A lysine on the target, an EthD domain-containing protein, met the starting minibinder in three ways at once: through a salt bridge, through a hydrogen bond to the binder's backbone, and by resting against a leucine. Around it lay a mostly helical site that mixed hydrophobic and charged side chains.

Target sequence: MAASSQKDILLPQPSSLLIRVSCFFRKDPSISQEEFNTYWRDTHGSLVVASKIYRDTRIQGYTQVHNTRELSKEAAEMGLSVLDFEWDACSEMYFHSWEDYRRFAASDEMRDVLGPDGAHIMGADKTVRAIVSLVDPVHREQPL

Starting binder, 63 residues: MKMSPEELEAAARKVLRILRDPADDGDMSEEDEKRYVYLYIKGYSDDPEELRRIVREVFRESR

Predicted structure:
């Protein structure tokens, strides 16, 4: 049963968890929030998804996370210890392996295209703070 | 940071060379390549007509 032997490779498994890289950065204060959101989603996001390196490293997901200071403030009033560094945006990408991330991060497209494009909307302090984590889906919401 | 027309052309050609790296047997259609190049140089110019002209010229030269 050749098809069944290929399907015996179980996914997902604890040892095959996706690696999520979360990169926090600050908006260029000279542009409006609307300008930032539009460029980030429509121009930069489209470049990332269209890049060869995105496909070649088989990125499993790309999420643009927006800081919602109003909800963070309410959460802190309820007793949650929210993140204590300033951020406006977080780019999250999901990889099958660390080697895939290394290829993505070291690629010519990142150096010469994606990185420089992202810099258009980042503040003068180009500092990126990162969280690297394994994603273990205890429950997965089914789409309708 | 805005670029001159000459700088935009150079940037577009550089990106196209990256997309067509012979080591990677590109599978991106020419239409998709044009869109990618346009999206990249859009960050360096406020003039959409200039951007479209540059994309046309760079791709005409590549053929």
């Amino acid at each position: 049963m050749a098809a069944s032997s290929q399907k015996d490779i179980l996914l997902p498994q604890p040892s095959s968890l996706l690696i999520r890289v979360s990169c926090f950065f600050r908006k260029d204060p000279s542009i409006s929030q609307e300008e930032f959101n539009t460029y980030w989603r429509d121009t930069h996001g489209s470049l990332v998804v269209a890049s060869k390196i995105y496909r070649d490293t088989r990125i499993q997901g790309y999420t643009q996370v927006h800081n919602t200071r109003e909800l963070s403030k309410e959460a802190a009033e309820m007793g949650l210890s929210v993140l204590d560094f300033e951020w406006d945006a977080c780019s999250e990408m999901y990889f099958h392996s660390w080697e895939d991330y290394r290829r993505f991060a070291a690629s010519d497209e990142m150096r010469d295209v994606l990185g420089p494009d992202g810099a258009h909307i980042m503040g003068a302090d180009k500092t990126v703070r990162a969280i690297v984590s394994l994603v273990d889906p205890v429950h997965r919401e089914q789409p309708l | 940071m805005k670029m001159s027309p000459e700088e935009l052309e150079a940037a577009a050609r550089k990106v196209l060379r990256i997309l067509r790296d012979p080591a990677d047997d590109g599978d991106m259609s020419e239409e998709d390549e044009k869109r990618y190049v346009y999206l990249y140089i859009k960050g360096y110019s406020d003039d959409p007509e200039e951007l479209r002209r540059i994309v046309r010229e760079v791709f005409r030269e590549s053929r």

That lysine, K52, faced the binder's first helix and the loop after it, while the binder's second helix lay across target T43, L47, V113 and H120. All structures and outcomes here were computed, and no affinity was measured. Each step changed the incumbent, the best design so far, and was judged against it.

## Step 1: L39→Y

L39→Y, in the binder's second helix, was predicted to be strongly deleterious. The leucine had nestled against target T43, S46 and L47, and with tyrosine the binder could not be placed reliably. The larger ring may not have fitted against that helix.

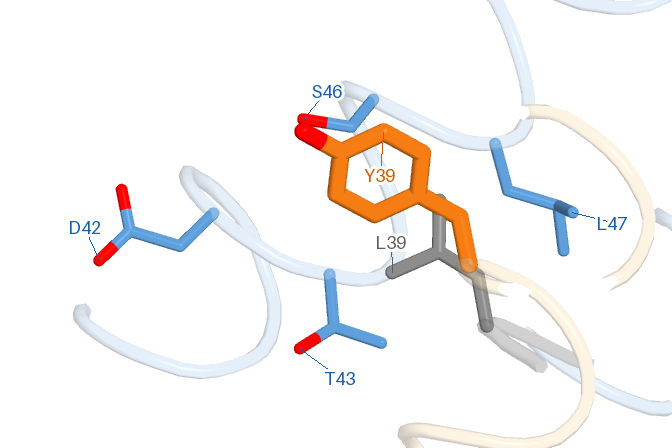
L39→Y beside target D42, T43, S46 and L47, with the old side chain gray, the new one orange and target residues blue. Throughout, dashed lines are the polar contacts of just the one model drawn; the description keeps to bonds found in a majority of the models.

## Step 2: G43→S

The prediction for G43→S, a turn further along, was neutral, so the incumbent stayed. The glycine's backbone hydrogen bond to target H120 gave way to a serine bond to target Y39. Elsewhere, binder D32 gained a salt bridge to target R55, while binder L39 and K42 lost touch with target T43. Gains and losses plausibly cancelled.

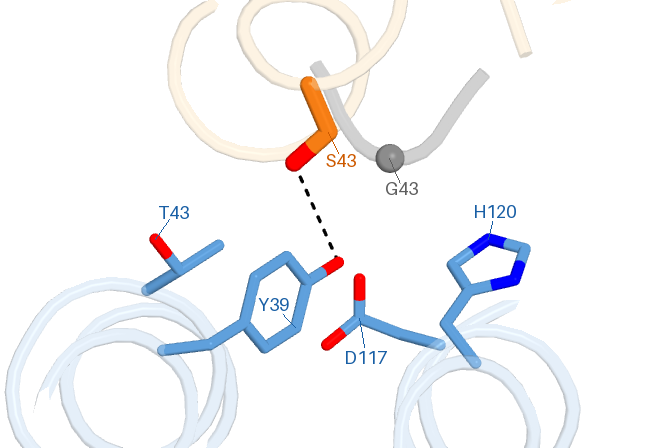
G43→S with target Y39, T43, D117 and H120.

## Step 3: Y44→Q

Y44→Q, also in the second helix, was predicted to be deleterious. The tyrosine had leaned on target H120. Glutamine kept that contact and added a hydrogen bond, but a flexible amide was perhaps a poorer partner for histidine than a broad, rigid ring.

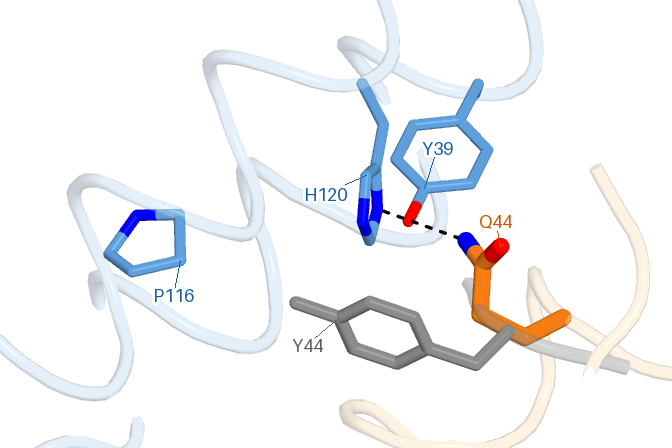
Y44→Q with target Y39, P116 and H120.

## Step 4: L39→E

Binder L39→E came out as strongly deleterious in the prediction. No dependable arrangement replaced the leucine's fit against target T43, S46 and L47. Burying a carboxylate where a hydrocarbon had sat would be costly, because the charge must give up its surrounding water.

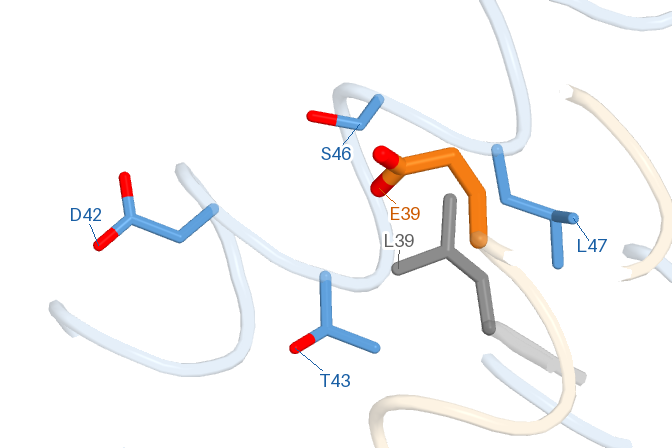
L39→E near target D42, T43, S46 and L47.

## Step 5: Y44→N

For binder Y44→N, the predicted effect was deleterious. Asparagine hydrogen-bonded to target H120 but lost the tyrosine's packing against it. As with glutamine, a new polar contact apparently could not make up for the missing ring.

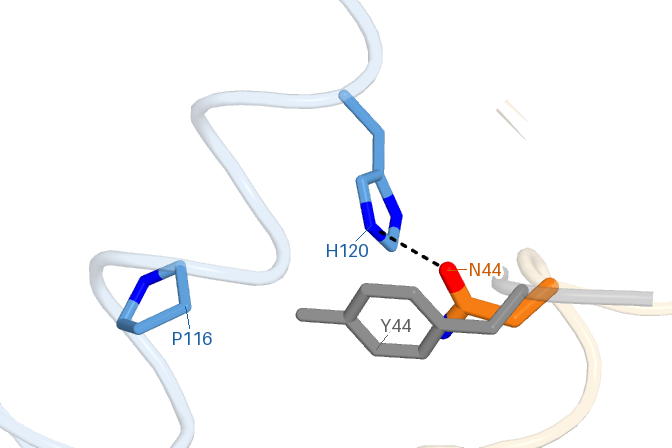
Y44→N near target P116 and H120.

## Step 6: V15→I/G43→Q

Together, V15→I/G43→Q were predicted to be deleterious. In the first helix, isoleucine touched target V113 as valine had. In the second, glutamine exchanged the backbone bond to target H120 for hydrogen bonds to target Y39 and D117. Binder Y36 lost contact with target V113, and binder L39 with target T43. The added bulk may have disturbed the fit, though neither change was tested alone.

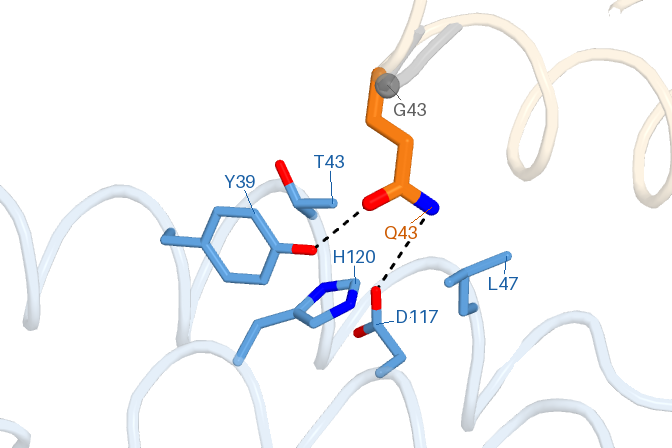
G43→Q with target Y39, T43, L47, D117 and H120, the old binder superimposed on the new pose.

## Step 7: P22→I/K42→A

The pair P22→I/K42→A was predicted to be strongly deleterious, and the binder's placement became uncertain. P22, in the loop, had made no lasting target contact, while K42, in the second helix, had hydrogen-bonded to target T43. Losing that bond, the proline's rigidity or both could have been responsible.

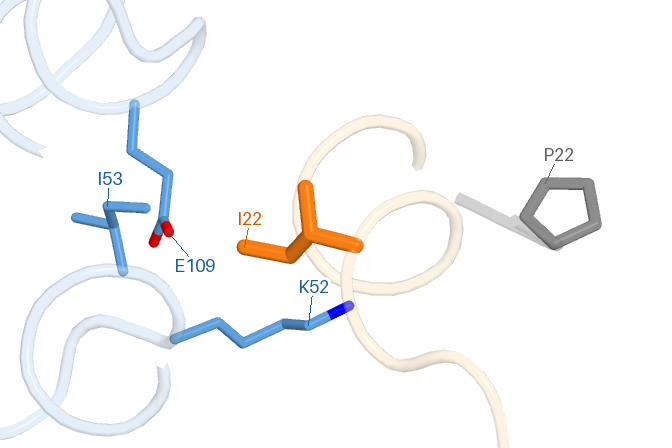
P22→I with target K52, I53 and E109, the variant overlaid on the earlier design's pose.

## Step 8: L19→W

L19→W, in the first helix, was predicted to be deleterious. Tryptophan preserved the leucine's packing and backbone hydrogen bond with target K52, and also reached target A50 and S51. These broader contacts did not explain the decline.

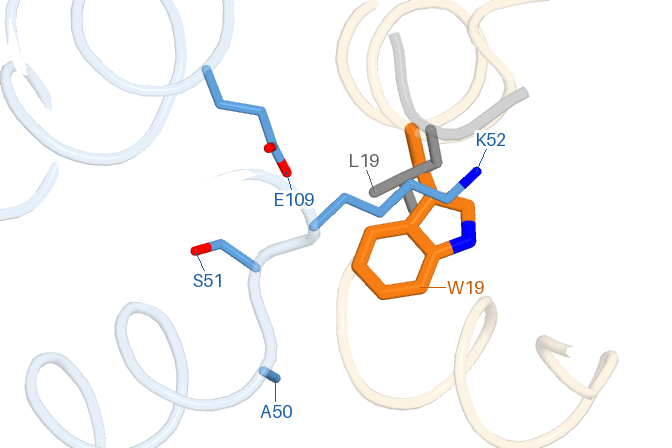
L19→W beside target A50, S51, K52 and E109.

## Step 9: Y44→F/R56→E

The computed effect of Y44→F/R56→E was deleterious. Phenylalanine still rested on target H120, and binder position 56, in the third helix, had no persistent target contact before or after. The contacts left open whether the missing hydroxyl or the reversed charge mattered.

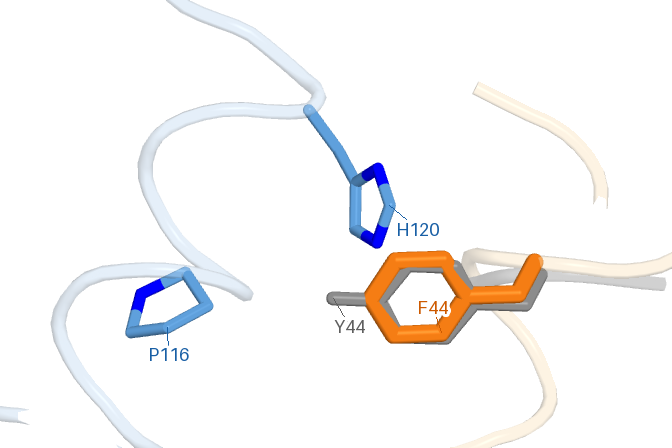
Y44→F beside target P116 and H120.

## Step 10: Y40→F

Y40→F, in the second helix, was predicted to be beneficial, and this variant became the incumbent. Phenylalanine kept the ring against target L47 and V113 while giving up a hydrogen bond to the backbone of target D112. In such hydrophobic surroundings, stripping water from the hydroxyl may have cost more than its bond returned.

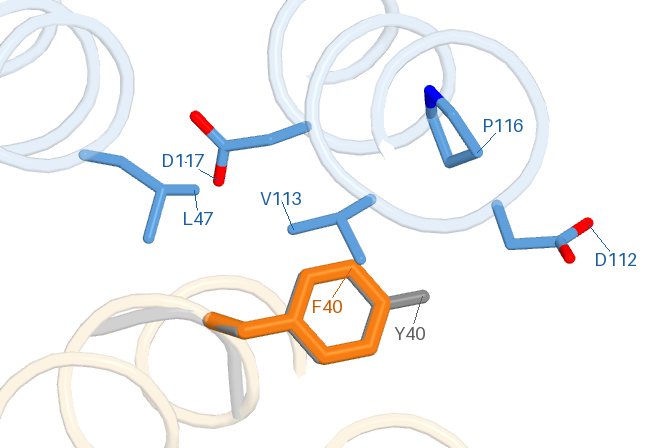
Y40→F among target L47, D112, V113, P116 and D117.

## Step 11: L39→W/G43→R

Combining L39→W/G43→R was predicted to be strongly deleterious, with no trustworthy model of the complex. In the incumbent, binder L39 lay against target S46 and L47, and G43 only grazed target Y39 and H120. Two much larger side chains probably crowded this face, although their effects could not be separated.

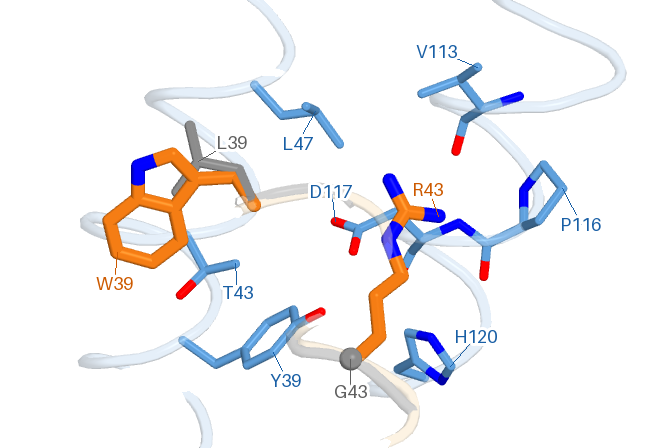
L39→W/G43→R overlaid on the earlier design's pose, with target Y39, T43, L47, V113, P116, D117 and H120.

## Step 12: K14→G/R35→M

K14→G/R35→M was predicted to be deleterious. In the first helix, K14 had lain against target D112 and formed a salt bridge with it. In the second, R35 had brushed target S46 and A50. Neither replacement held a target contact. The lost charge pair and glycine's tendency to loosen helices were plausible causes, but methionine could also have contributed.

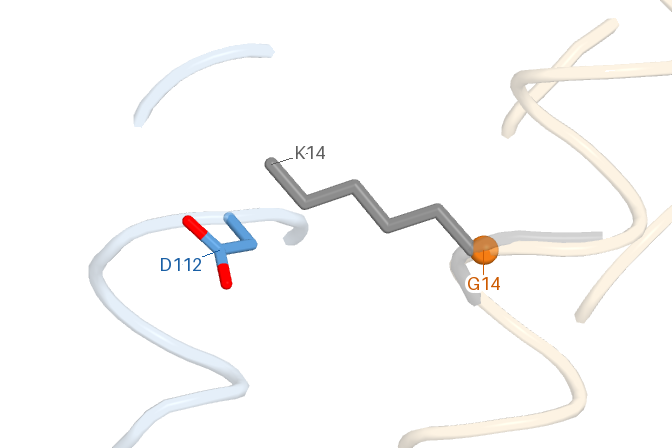
K14→G opposite target D112.

## Step 13: D24→A/F40→Y

The prediction for D24→A/F40→Y was strongly deleterious. Alanine removed the loop's salt bridge to target K52, and binder L19 stopped packing against that lysine. The restored tyrosine regained its bond to the target D112 backbone but lacked the contact with target L47. Undoing step 10 probably explained part of the drop, with the alanine's share unknown.

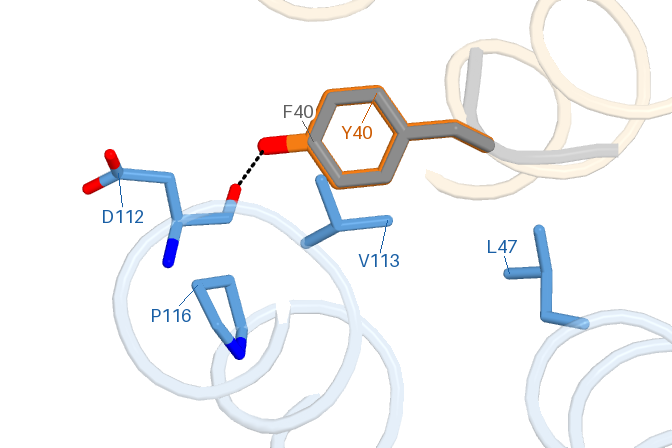
F40→Y among target L47, D112, V113 and P116.

## Step 14: D25→E

D25→E was predicted to be neutral and was not kept. Neither acid at this loop position engaged the target consistently, so a slightly longer side chain of the same charge presumably had little to alter.

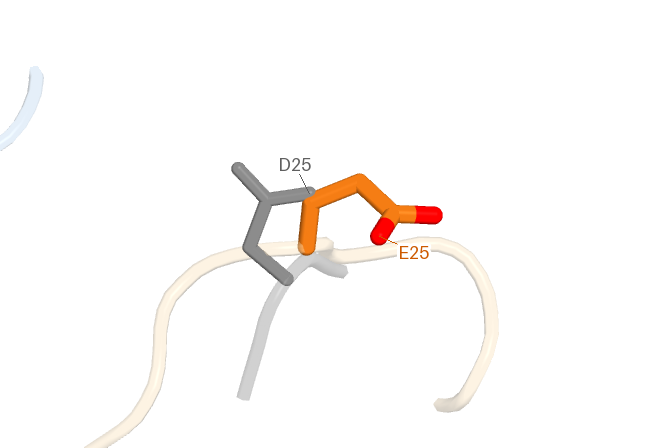
D25→E, with no target residue near enough to be drawn.

## Step 15: D24→G/E61→D

D24→G/E61→D was also predicted to be neutral, leaving the incumbent in place. Glycine reduced the loop's salt bridge with target K52 to glancing contacts with target K52 and D56. Binder position 61, in the third helix, stayed out of the interface. The salt bridge therefore looked dispensable, at least in this combination.

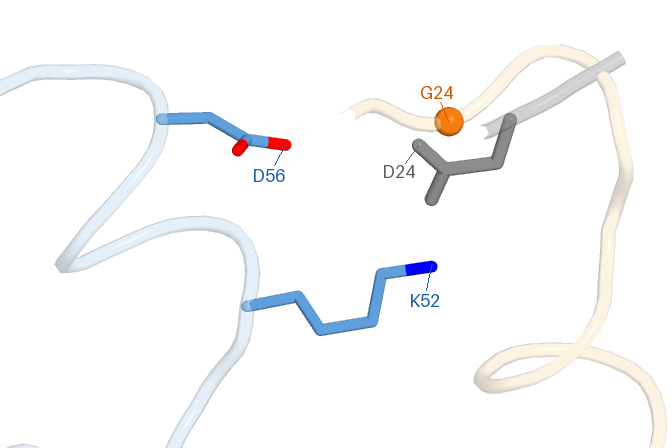
D24→G near target K52 and D56.

## Step 16: D25→E/G26→S

The loop changes D25→E/G26→S were predicted to be beneficial, and both were kept. Previously, G26 had only skimmed target K52 and D25 had had no regular partner. Now serine hydrogen-bonded through its backbone to target K52 and D56, bonded to D56 through its side chain too, and lay against target R55. Glutamate formed a salt bridge with target R103 and a backbone bond to target D56, despite the nearby like charge.

Since D25→E alone had been neutral, serine appeared to make the difference, perhaps by settling the loop where glutamate could reach the arginine. Whether it would have sufficed alone was not tested.

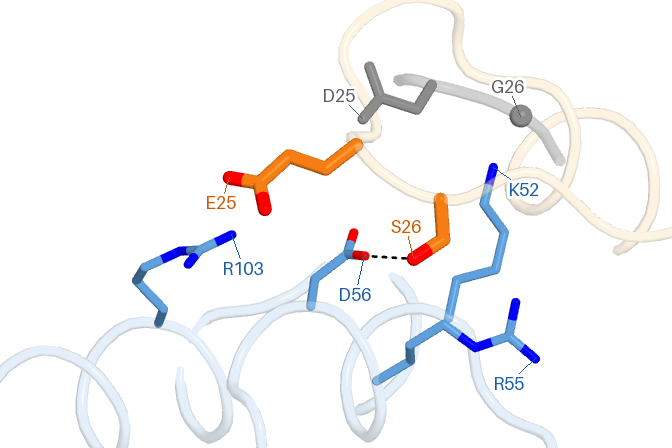
D25→E/G26→S with target K52, R55, D56 and R103, the old binder superimposed on the new pose.

## The final design

The best design carried D25→E/G26→S/Y40→F. Together these changes were predicted to be strongly beneficial relative to the start, and the interface was modelled with confidence.

Final sequence: MKMSPEELEAAARKVLRILRDPADESDMSEEDEKRYVYLFIKGYSDDPEELRRIVREVFRESR

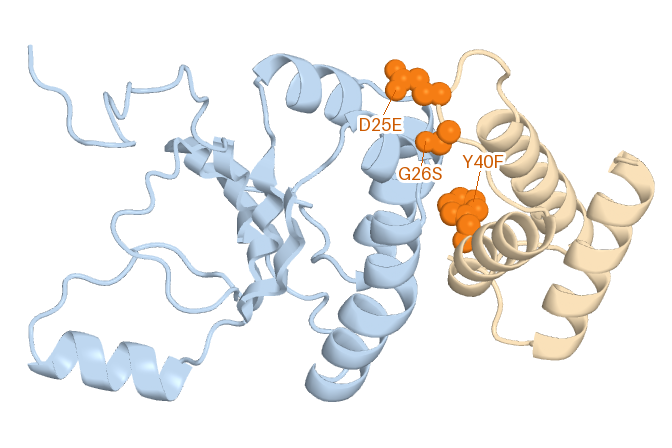
The final complex, with the target pale blue, the binder pale orange and the side chains that differ from the start as orange spheres.

## What this target wants

The predictions favored a closely fitted second helix on the binder: leucine at 39 against target T43, S46 and L47, phenylalanine at 40 against target V113, and tyrosine at 44 on target H120. Binder Y36, never varied, also covered target L47 and V113. The first helix supplied aliphatic side chains at 15, 18 and 19, and a lysine at 14 opposite target D112. In the loop, the preferred pair was glutamate at 25 and serine at 26, making polar contacts with target K52, D56 and R103.

On the binder, the predictions argued against an aromatic or acidic residue at 39, amides at 44, tryptophan at 19 and the tyrosine hydroxyl at 40. Large residues at 43 and the loss of K14, P22 or K42 looked risky too, though only from paired changes. Extra hydrogen bonds accompanied a predicted gain in the loop, but along the second helix, shape and packing seemed to count for more.